The binder covered a partly hydrophobic patch of helices and loops, along with the neighbouring N-terminal segment, on a HigA family addiction module antidote protein from Pseudomonadota. The binder was a nanobody, and both chains are numbered sequentially here, without an antibody scheme.

Target: MTTLKVPVHPGEILRYEFLEPMGLSPIRLAKHIRVPRTRIERLIKEETALTIDTAKRLARAFGTSVEFWMNLQMSYDLLKAEADIDVSLIEPLTAAQ

Starting nanobody: QVQLVESGGGMVQPGGSLRLSCAASGFTSDVILMSWVRRAPGKGPEWVSVIFYDDSLISYADSVEGRFTISRDNAKNTLYLQMNSLKPEDTALYYCARLGKSEKRSRTYWGQGTQVTVSS

Predicted complex (target, then binder):
Amino acid sequence: MTTLKVPVHPGEILRYEFLEPMGLSPIRLAKHIRVPRTRIERLIKEETALTIDTAKRLARAFGTSVEFWMNLQMSYDLLKAEADIDVSLIEPLTAAQ
Amino acid sequence: QVQLVESGGGMVQPGGSLRLSCAASGFTSDVILMSWVRRAPGKGPEWVSVIFYDDSLISYADSVEGRFTISRDNAKNTLYLQMNSLKPEDTALYYCARLGKSEKRSRTYWGQGTQVTVSS
Repeated sequence: MTTLKVPVHPGEILRYEFLEPMGLSPIRLAKHIRVPRTRIERLIKEETALTIDTAKRLARAFGTSVEFWMNLQMSYDLLKAEADIDVSLIEPLTAAQ
Repeated sequence: QVQLVESGGGMVQPGGSLRLSCAASGFTSDVILMSWVRRAPGKGPEWVSVIFYDDSLISYADSVEGRFTISRDNAKNTLYLQMNSLKPEDTALYYCARLGKSEKRSRTYWGQGTQVTVSS
């Protein structure tokens, strides 16, 4: 069974599965979906999260569901949280009962 | 040496079916996803479908949803595309792609493509 051990940012998917295969630049995509070019540039550089606003625009542009994009962001966030967020000092509220 | 080999293309009449295969070999990177992309005559590439490493995350272009089914056989390292209810506009060269990751480096590899022609 293959297990992905490293978080995969939605920007990586946008870059390698959509932009590069289509020969579509970040600038042309941004113009097409009517957002600032820096939004797309930061996204593919993995510097910002994929927002629902951008996900809706990408879904329309590429003929995917919005859920496709939002699930990518959620999966990324969950994997990063395992590494970055320590909750061991928080007791479950139900443990007092 | 890494290799993706597509097969299963051919000529069919409108309404017909074909099953494309893509055999992967030589890869040592962790697979992130595999996908199908097609190029119709005189047009640029069009994304068709994608399947992620755990098979539960699958997506299709609006133009093929309900007619095409992507699947993968991990034991054979083979990707499939079942194409039903084919239309003349599905005529294209169909490429298999594999996005993999090793030590924070991602790379996509492409096959040579298999031709699908839908005409009466």

All structures and outcomes were computational predictions, not measured results, and only experiments could confirm them. Each round made substitutions in the template, meaning the best nanobody so far.

## Round 1

S59T and S106I altered binder Ser59, which lay against target Phe68, and Ser106, which touched target Tyr16 and hydrogen-bonded to Glu12. The modelled interface deteriorated sharply, and the template stayed. No reliable binding arrangement emerged to show whether either branched side chain was responsible.

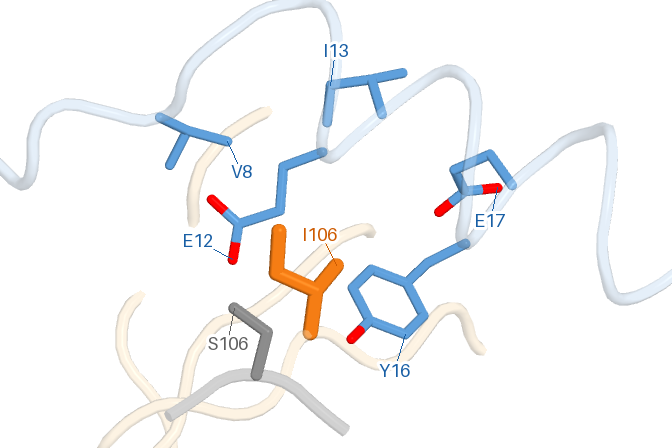
S106I is shown near target Glu12 and Tyr16, with the old side chain gray, the new one orange and target residues blue. Throughout, dashed lines are the polar contacts of just the one model drawn; the text goes by what most predictions agree on, which may be fewer bonds.

## Round 2

K101R and S106M changed CDR3. Binder Lys101 touched target Val6, bonded to the Pro7 backbone and formed a salt bridge with Glu12, while Ser106 met target Glu12 and Tyr16. The predicted effect was positive, and the variant became the template.

Arg101 preserved lysine's contacts. Met106 gave up the hydrogen bond but still rested on target Glu12 and Tyr16. Its flexible, nonpolar chain may have covered the tyrosine ring better, though either substitution could have supplied the gain.

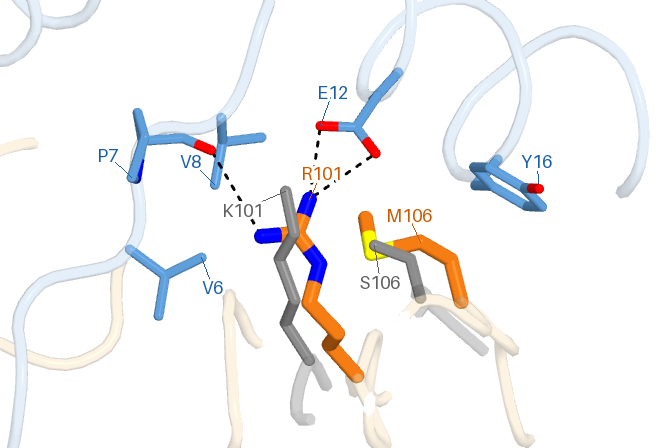
K101R and S106M appear beside target Val6, Pro7, Glu12 and Tyr16.

## Round 3

S35R replaced a serine hydrogen-bonded to target Glu17, and S59Y one touching target Phe68. The predicted effect was strongly negative, so neither was kept. The nanobody could not be placed reliably, perhaps because these sites lacked room for large side chains.

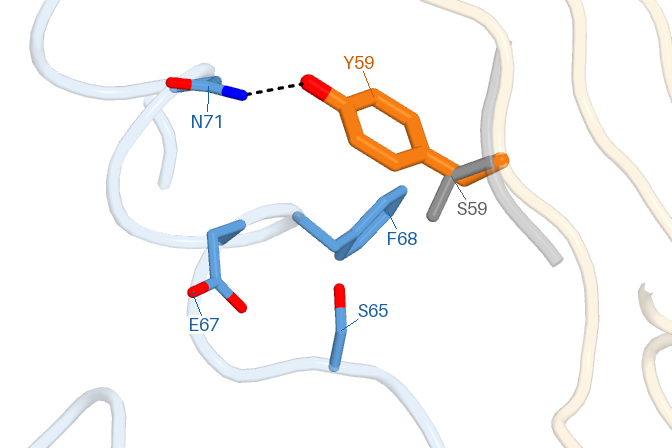
S59Y is drawn with target Glu67, Phe68 and Asn71.

## Round 4

V50I enlarged a valine resting on target Phe68, while R101A removed the side chain reaching target Val6, Pro7 and Glu12. The modelled interface deteriorated, and both were dropped. The binding geometry was uncertain, but losing arginine's polar bonds was a plausible cost.

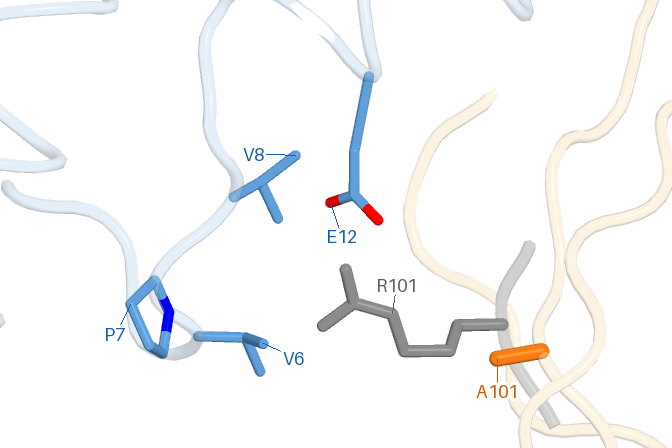
R101A is shown with target Val6, Pro7 and Glu12.

## Round 5

Y53F took the hydroxyl from a tyrosine grazing target Lys5 and Val6, and R101S shortened the arginine at target Val6, Pro7 and Glu12. With a negative predicted effect, the pair was discarded. No dependable complex emerged, although serine was probably too short to reproduce arginine's bonds.

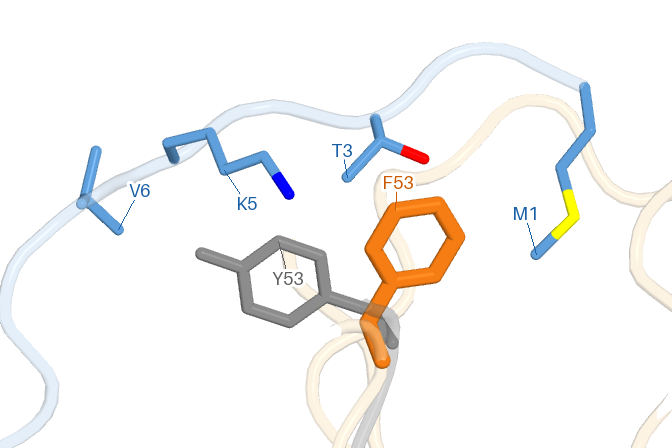
Y53F appears near target Thr3, Lys5 and Val6.

## Round 6

D30E lengthened a CDR1 aspartate with no consistent target contact, and L57I reshaped a CDR2 leucine lying on target Asn71 and Leu72. The modelled interface improved, and both entered the template.

Glu30 now reached target Leu4, and Ile57 added target Phe68 to leucine's contacts, suggesting benefits from extra reach and altered branching. Binder Leu33 also met target Ile13, while Arg101 gained a hydrogen bond to the target's Val6 backbone and lost its salt bridge.

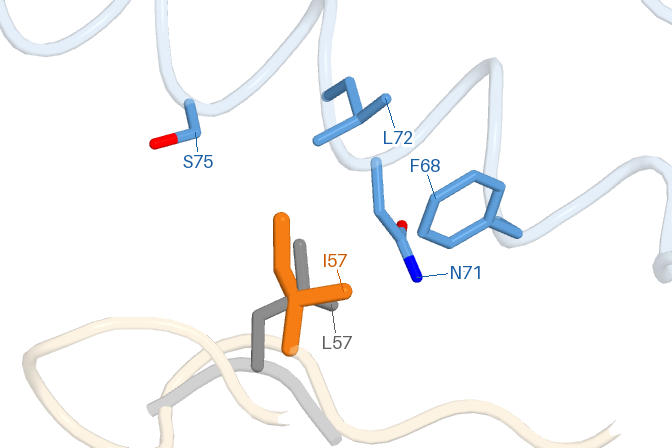
L57I is drawn against target Phe68, Asn71 and Leu72.

## Round 7

S29G removed a side chain without a regular target partner, and F52W enlarged a ring resting on target Leu72. The predicted effect was positive, so the template took on both.

Gly29 still made no lasting contact, whereas Trp52 spanned target Val8, Ile13 and Leu72. The larger ring probably filled this hydrophobic patch more completely, although glycine's flexibility may also have contributed.

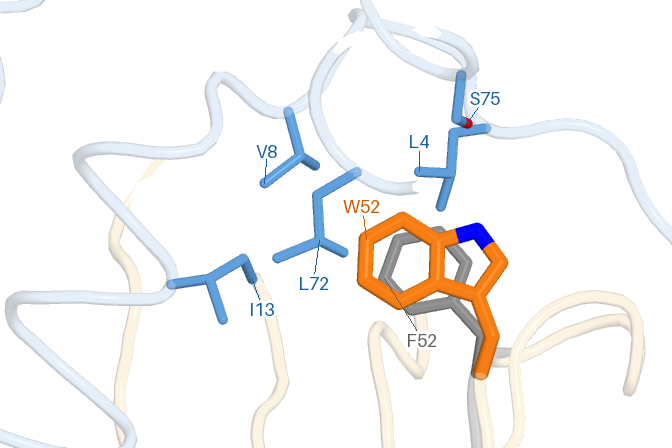
F52W is shown among target Val8, Ile13 and Leu72.

## Round 8

S35H and R101W put rings in place of the serine bonded to target Glu17 and the arginine bonded to the target's Val6 backbone. The modelled interface deteriorated greatly, leaving the template unchanged. No convincing placement was found; bulky rings may have disrupted either hydrogen bond.

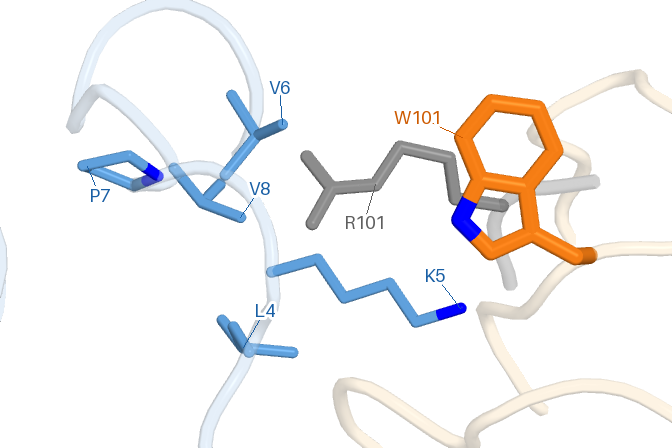
R101W, overlaid on the earlier design's pose, appears with target Lys5, Val6 and Pro7.

## Round 9

I57N made a polar residue of the isoleucine on target Phe68, Asn71 and Leu72, while R101L replaced the arginine at target Val6. A strongly negative predicted effect ruled out the pair.

Asn57 bonded to the target's Phe68 backbone but left Leu72, and binder Leu101 found no stable partner. Backbone bonds to target Lys5 and Gly63 also disappeared. The new hydrogen bond apparently could not repay these losses.

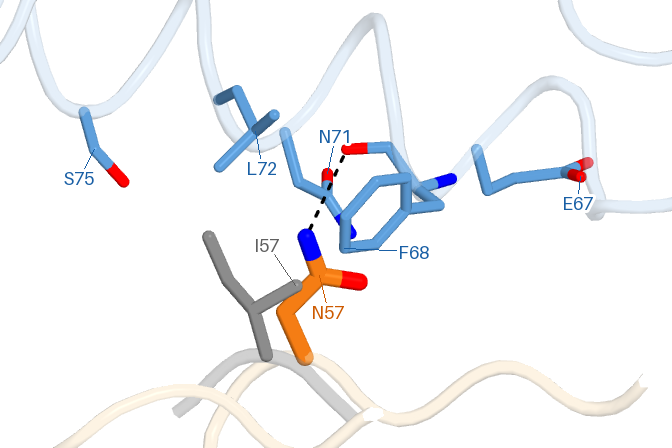
I57N is drawn beside target Phe68, Asn71 and Leu72.

## Round 10

E30D shortened a glutamate that touched target Leu4 and Lys5 and bonded to the latter's backbone. R101Y replaced the arginine at target Val6. The modelled interface deteriorated severely, and neither was retained. The geometry was unresolved, but both substitutions may have loosened contact with the N-terminal segment.

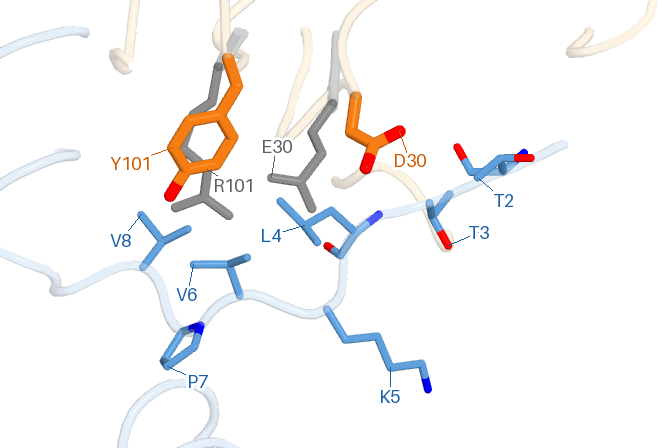
E30D and R101Y appear along target Leu4, Lys5 and Val6.

## Round 11

I32Y and L33K changed CDR1, where Ile32 touched target Leu4 and Val8, and Leu33 touched target Ile13 and Glu17. The predicted effect was heavily negative, and the template stood. No trustworthy arrangement resulted, possibly because added bulk and charge suited this largely nonpolar patch poorly.

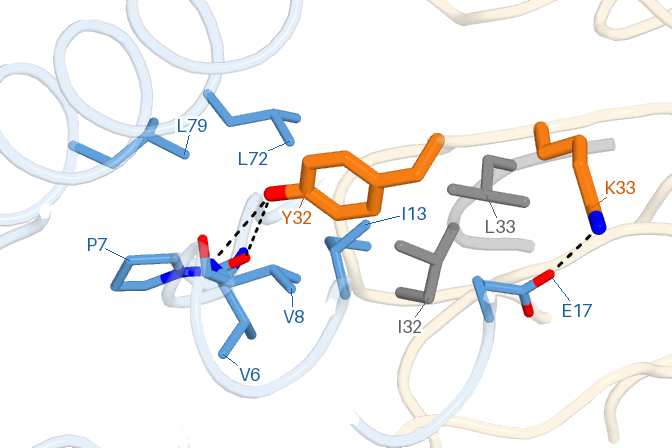
I32Y and L33K are shown with target Val8, Ile13 and Glu17.

## Round 12

E30D and M106S restored starting residues in place of the glutamate at target Leu4 and Lys5 and the methionine on target Glu12 and Tyr16. The modelled interface deteriorated markedly, so both were rejected.

Asp30 only brushed the target and lost the Lys5 backbone bond. Binder Ser106 bonded to target Glu12 and Tyr16, and Arg101 regained its salt bridge, but binder Leu33 and Trp47 lost contacts. Packing and reach seemed to outweigh the added polar bonds.

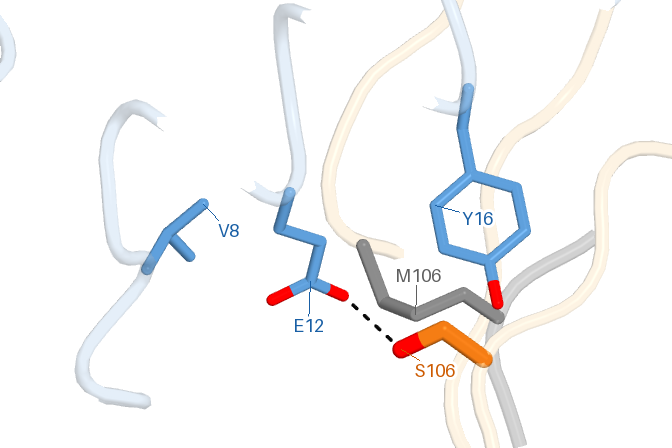
M106S is drawn near target Glu12 and Tyr16.

## Round 13

I32Y enlarged the isoleucine on target Leu4 and Val8, and M106I introduced branching against target Glu12 and Tyr16. The predicted effect was strongly negative, and the pair was set aside.

Both new residues kept those partners, yet binder Glu30, Trp47 and Trp52 lost packing against target Lys5, Glu17 and Val8, respectively. The altered shapes may have displaced other parts of the interface.

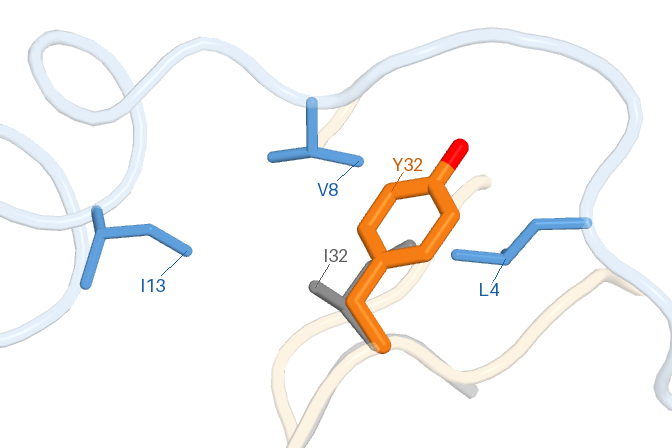
I32Y appears beside target Leu4, Val8 and Ile13.

## Round 14

R101K and T108S conservatively replaced residues bonded to the target backbone at Val6 and Tyr16, respectively. The modelled interface deteriorated steeply, and the template was retained.

Ser108 kept its bond, but Lys101 left target Val6 for a salt bridge with Glu12, and binder Glu30 lost target Lys5. Charge pairing seemed a poor exchange for holding the N-terminal backbone.

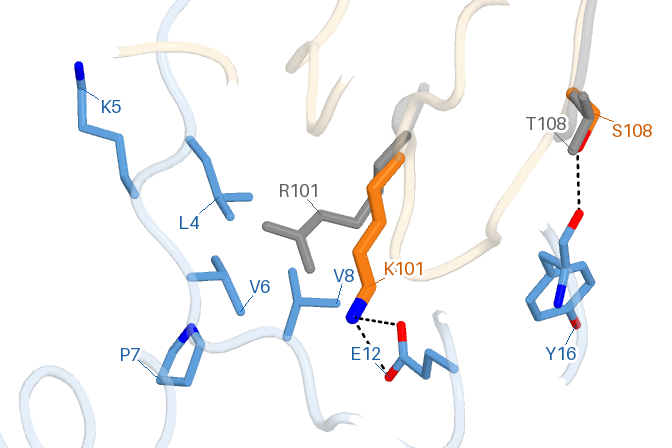
R101K and T108S are shown with target Val6, Glu12 and Tyr16.

## Round 15

E30D shortened the glutamate at target Leu4 and Lys5, while Y53F altered a tyrosine now lying on target Thr2 and Leu4. The predicted effect was negative, and neither was adopted.

Phe53 added target Thr3, and binder Arg101 recovered its salt bridge, but Asp30 merely skimmed target Lys5. Aspartate was probably too short for the backbone bond.

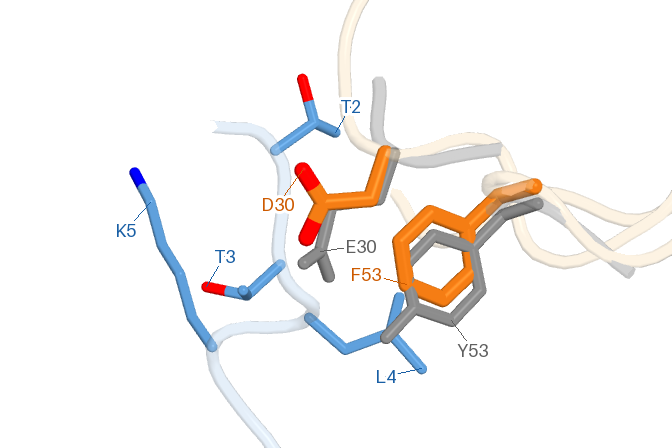
Y53F and E30D are drawn along target Thr2, Thr3, Leu4 and Lys5.

## Round 16

Y53L removed the ring on target Thr2 and Leu4, and I57E put a charge where isoleucine met target Phe68, Asn71 and Leu72. The modelled interface deteriorated drastically, so the template stayed. Placement was uncertain, though burying a carboxylate beside hydrophobic residues would likely be costly.

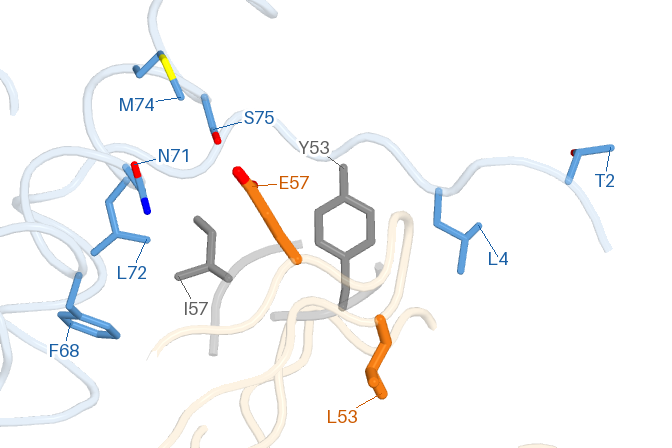
I57E and Y53L appear with target Thr2, Leu4, Phe68 and Leu72.

## Round 17

W52P replaced the tryptophan spanning target Val8, Ile13 and Leu72, and R101K the arginine at target Val6. The predicted effect was strongly negative, and both were discarded.

Pro52 touched only target Phe68, Lys101 again paired with target Glu12, and binder Asp62 lost its backbone bond to target Gly63. Proline probably left the hydrophobic patch uncovered and may have distorted CDR2.

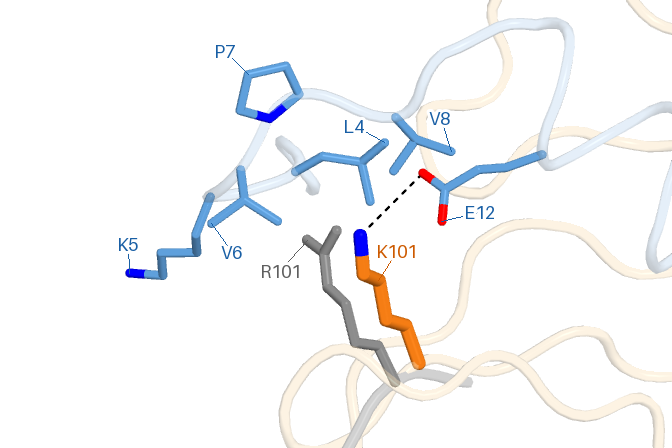
R101K is shown near target Val6 and Glu12.

## The resulting design

The best design came from round 7 and carried S29G, D30E, F52W, L57I, K101R and S106M. Its modelled interface improved greatly over the start, although the prediction was only moderately confident.

Final nanobody: QVQLVESGGGMVQPGGSLRLSCAASGFTGEVILMSWVRRAPGKGPEWVSVIWYDDSIISYADSVEGRFTISRDNAKNTLYLQMNSLKPEDTALYYCARLGRSEKRMRTYWGQGTQVTVSS

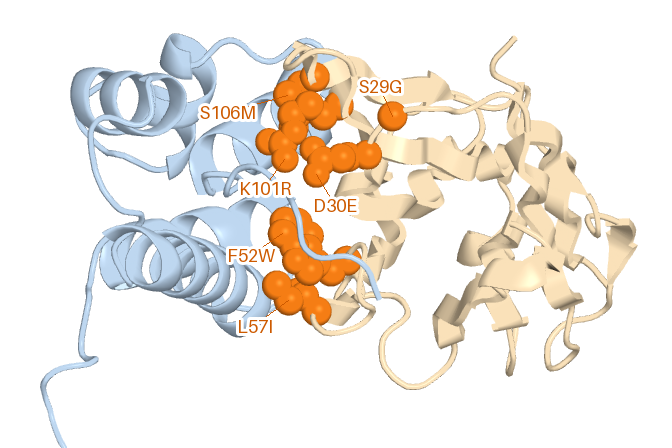
The whole complex is shown with the target pale blue, the binder pale orange and side chains that differ from the start as orange spheres.

The predictions favored well-fitted hydrophobic side chains: binder Trp52 across target Val8, Ile13 and Leu72, Ile57 on target Phe68 and Leu72, and Met106 on target Tyr16. Aliphatic binder residues 32 and 33 and framework Trp47 and Trp110 extended that surface. The predictions also favored long polar residues reaching the target backbone, Glu30 to target Lys5 and Arg101 to target Val6, with small Ser35 facing target Glu17.

Because substitutions came in pairs, these individual preferences remain inferences. The predictions argued against shortening binder residue 30, replacing Arg101, adding bulk at 32 or 35, making 33 or 57 polar, and trading packing or backbone bonds for a salt bridge to target Glu12.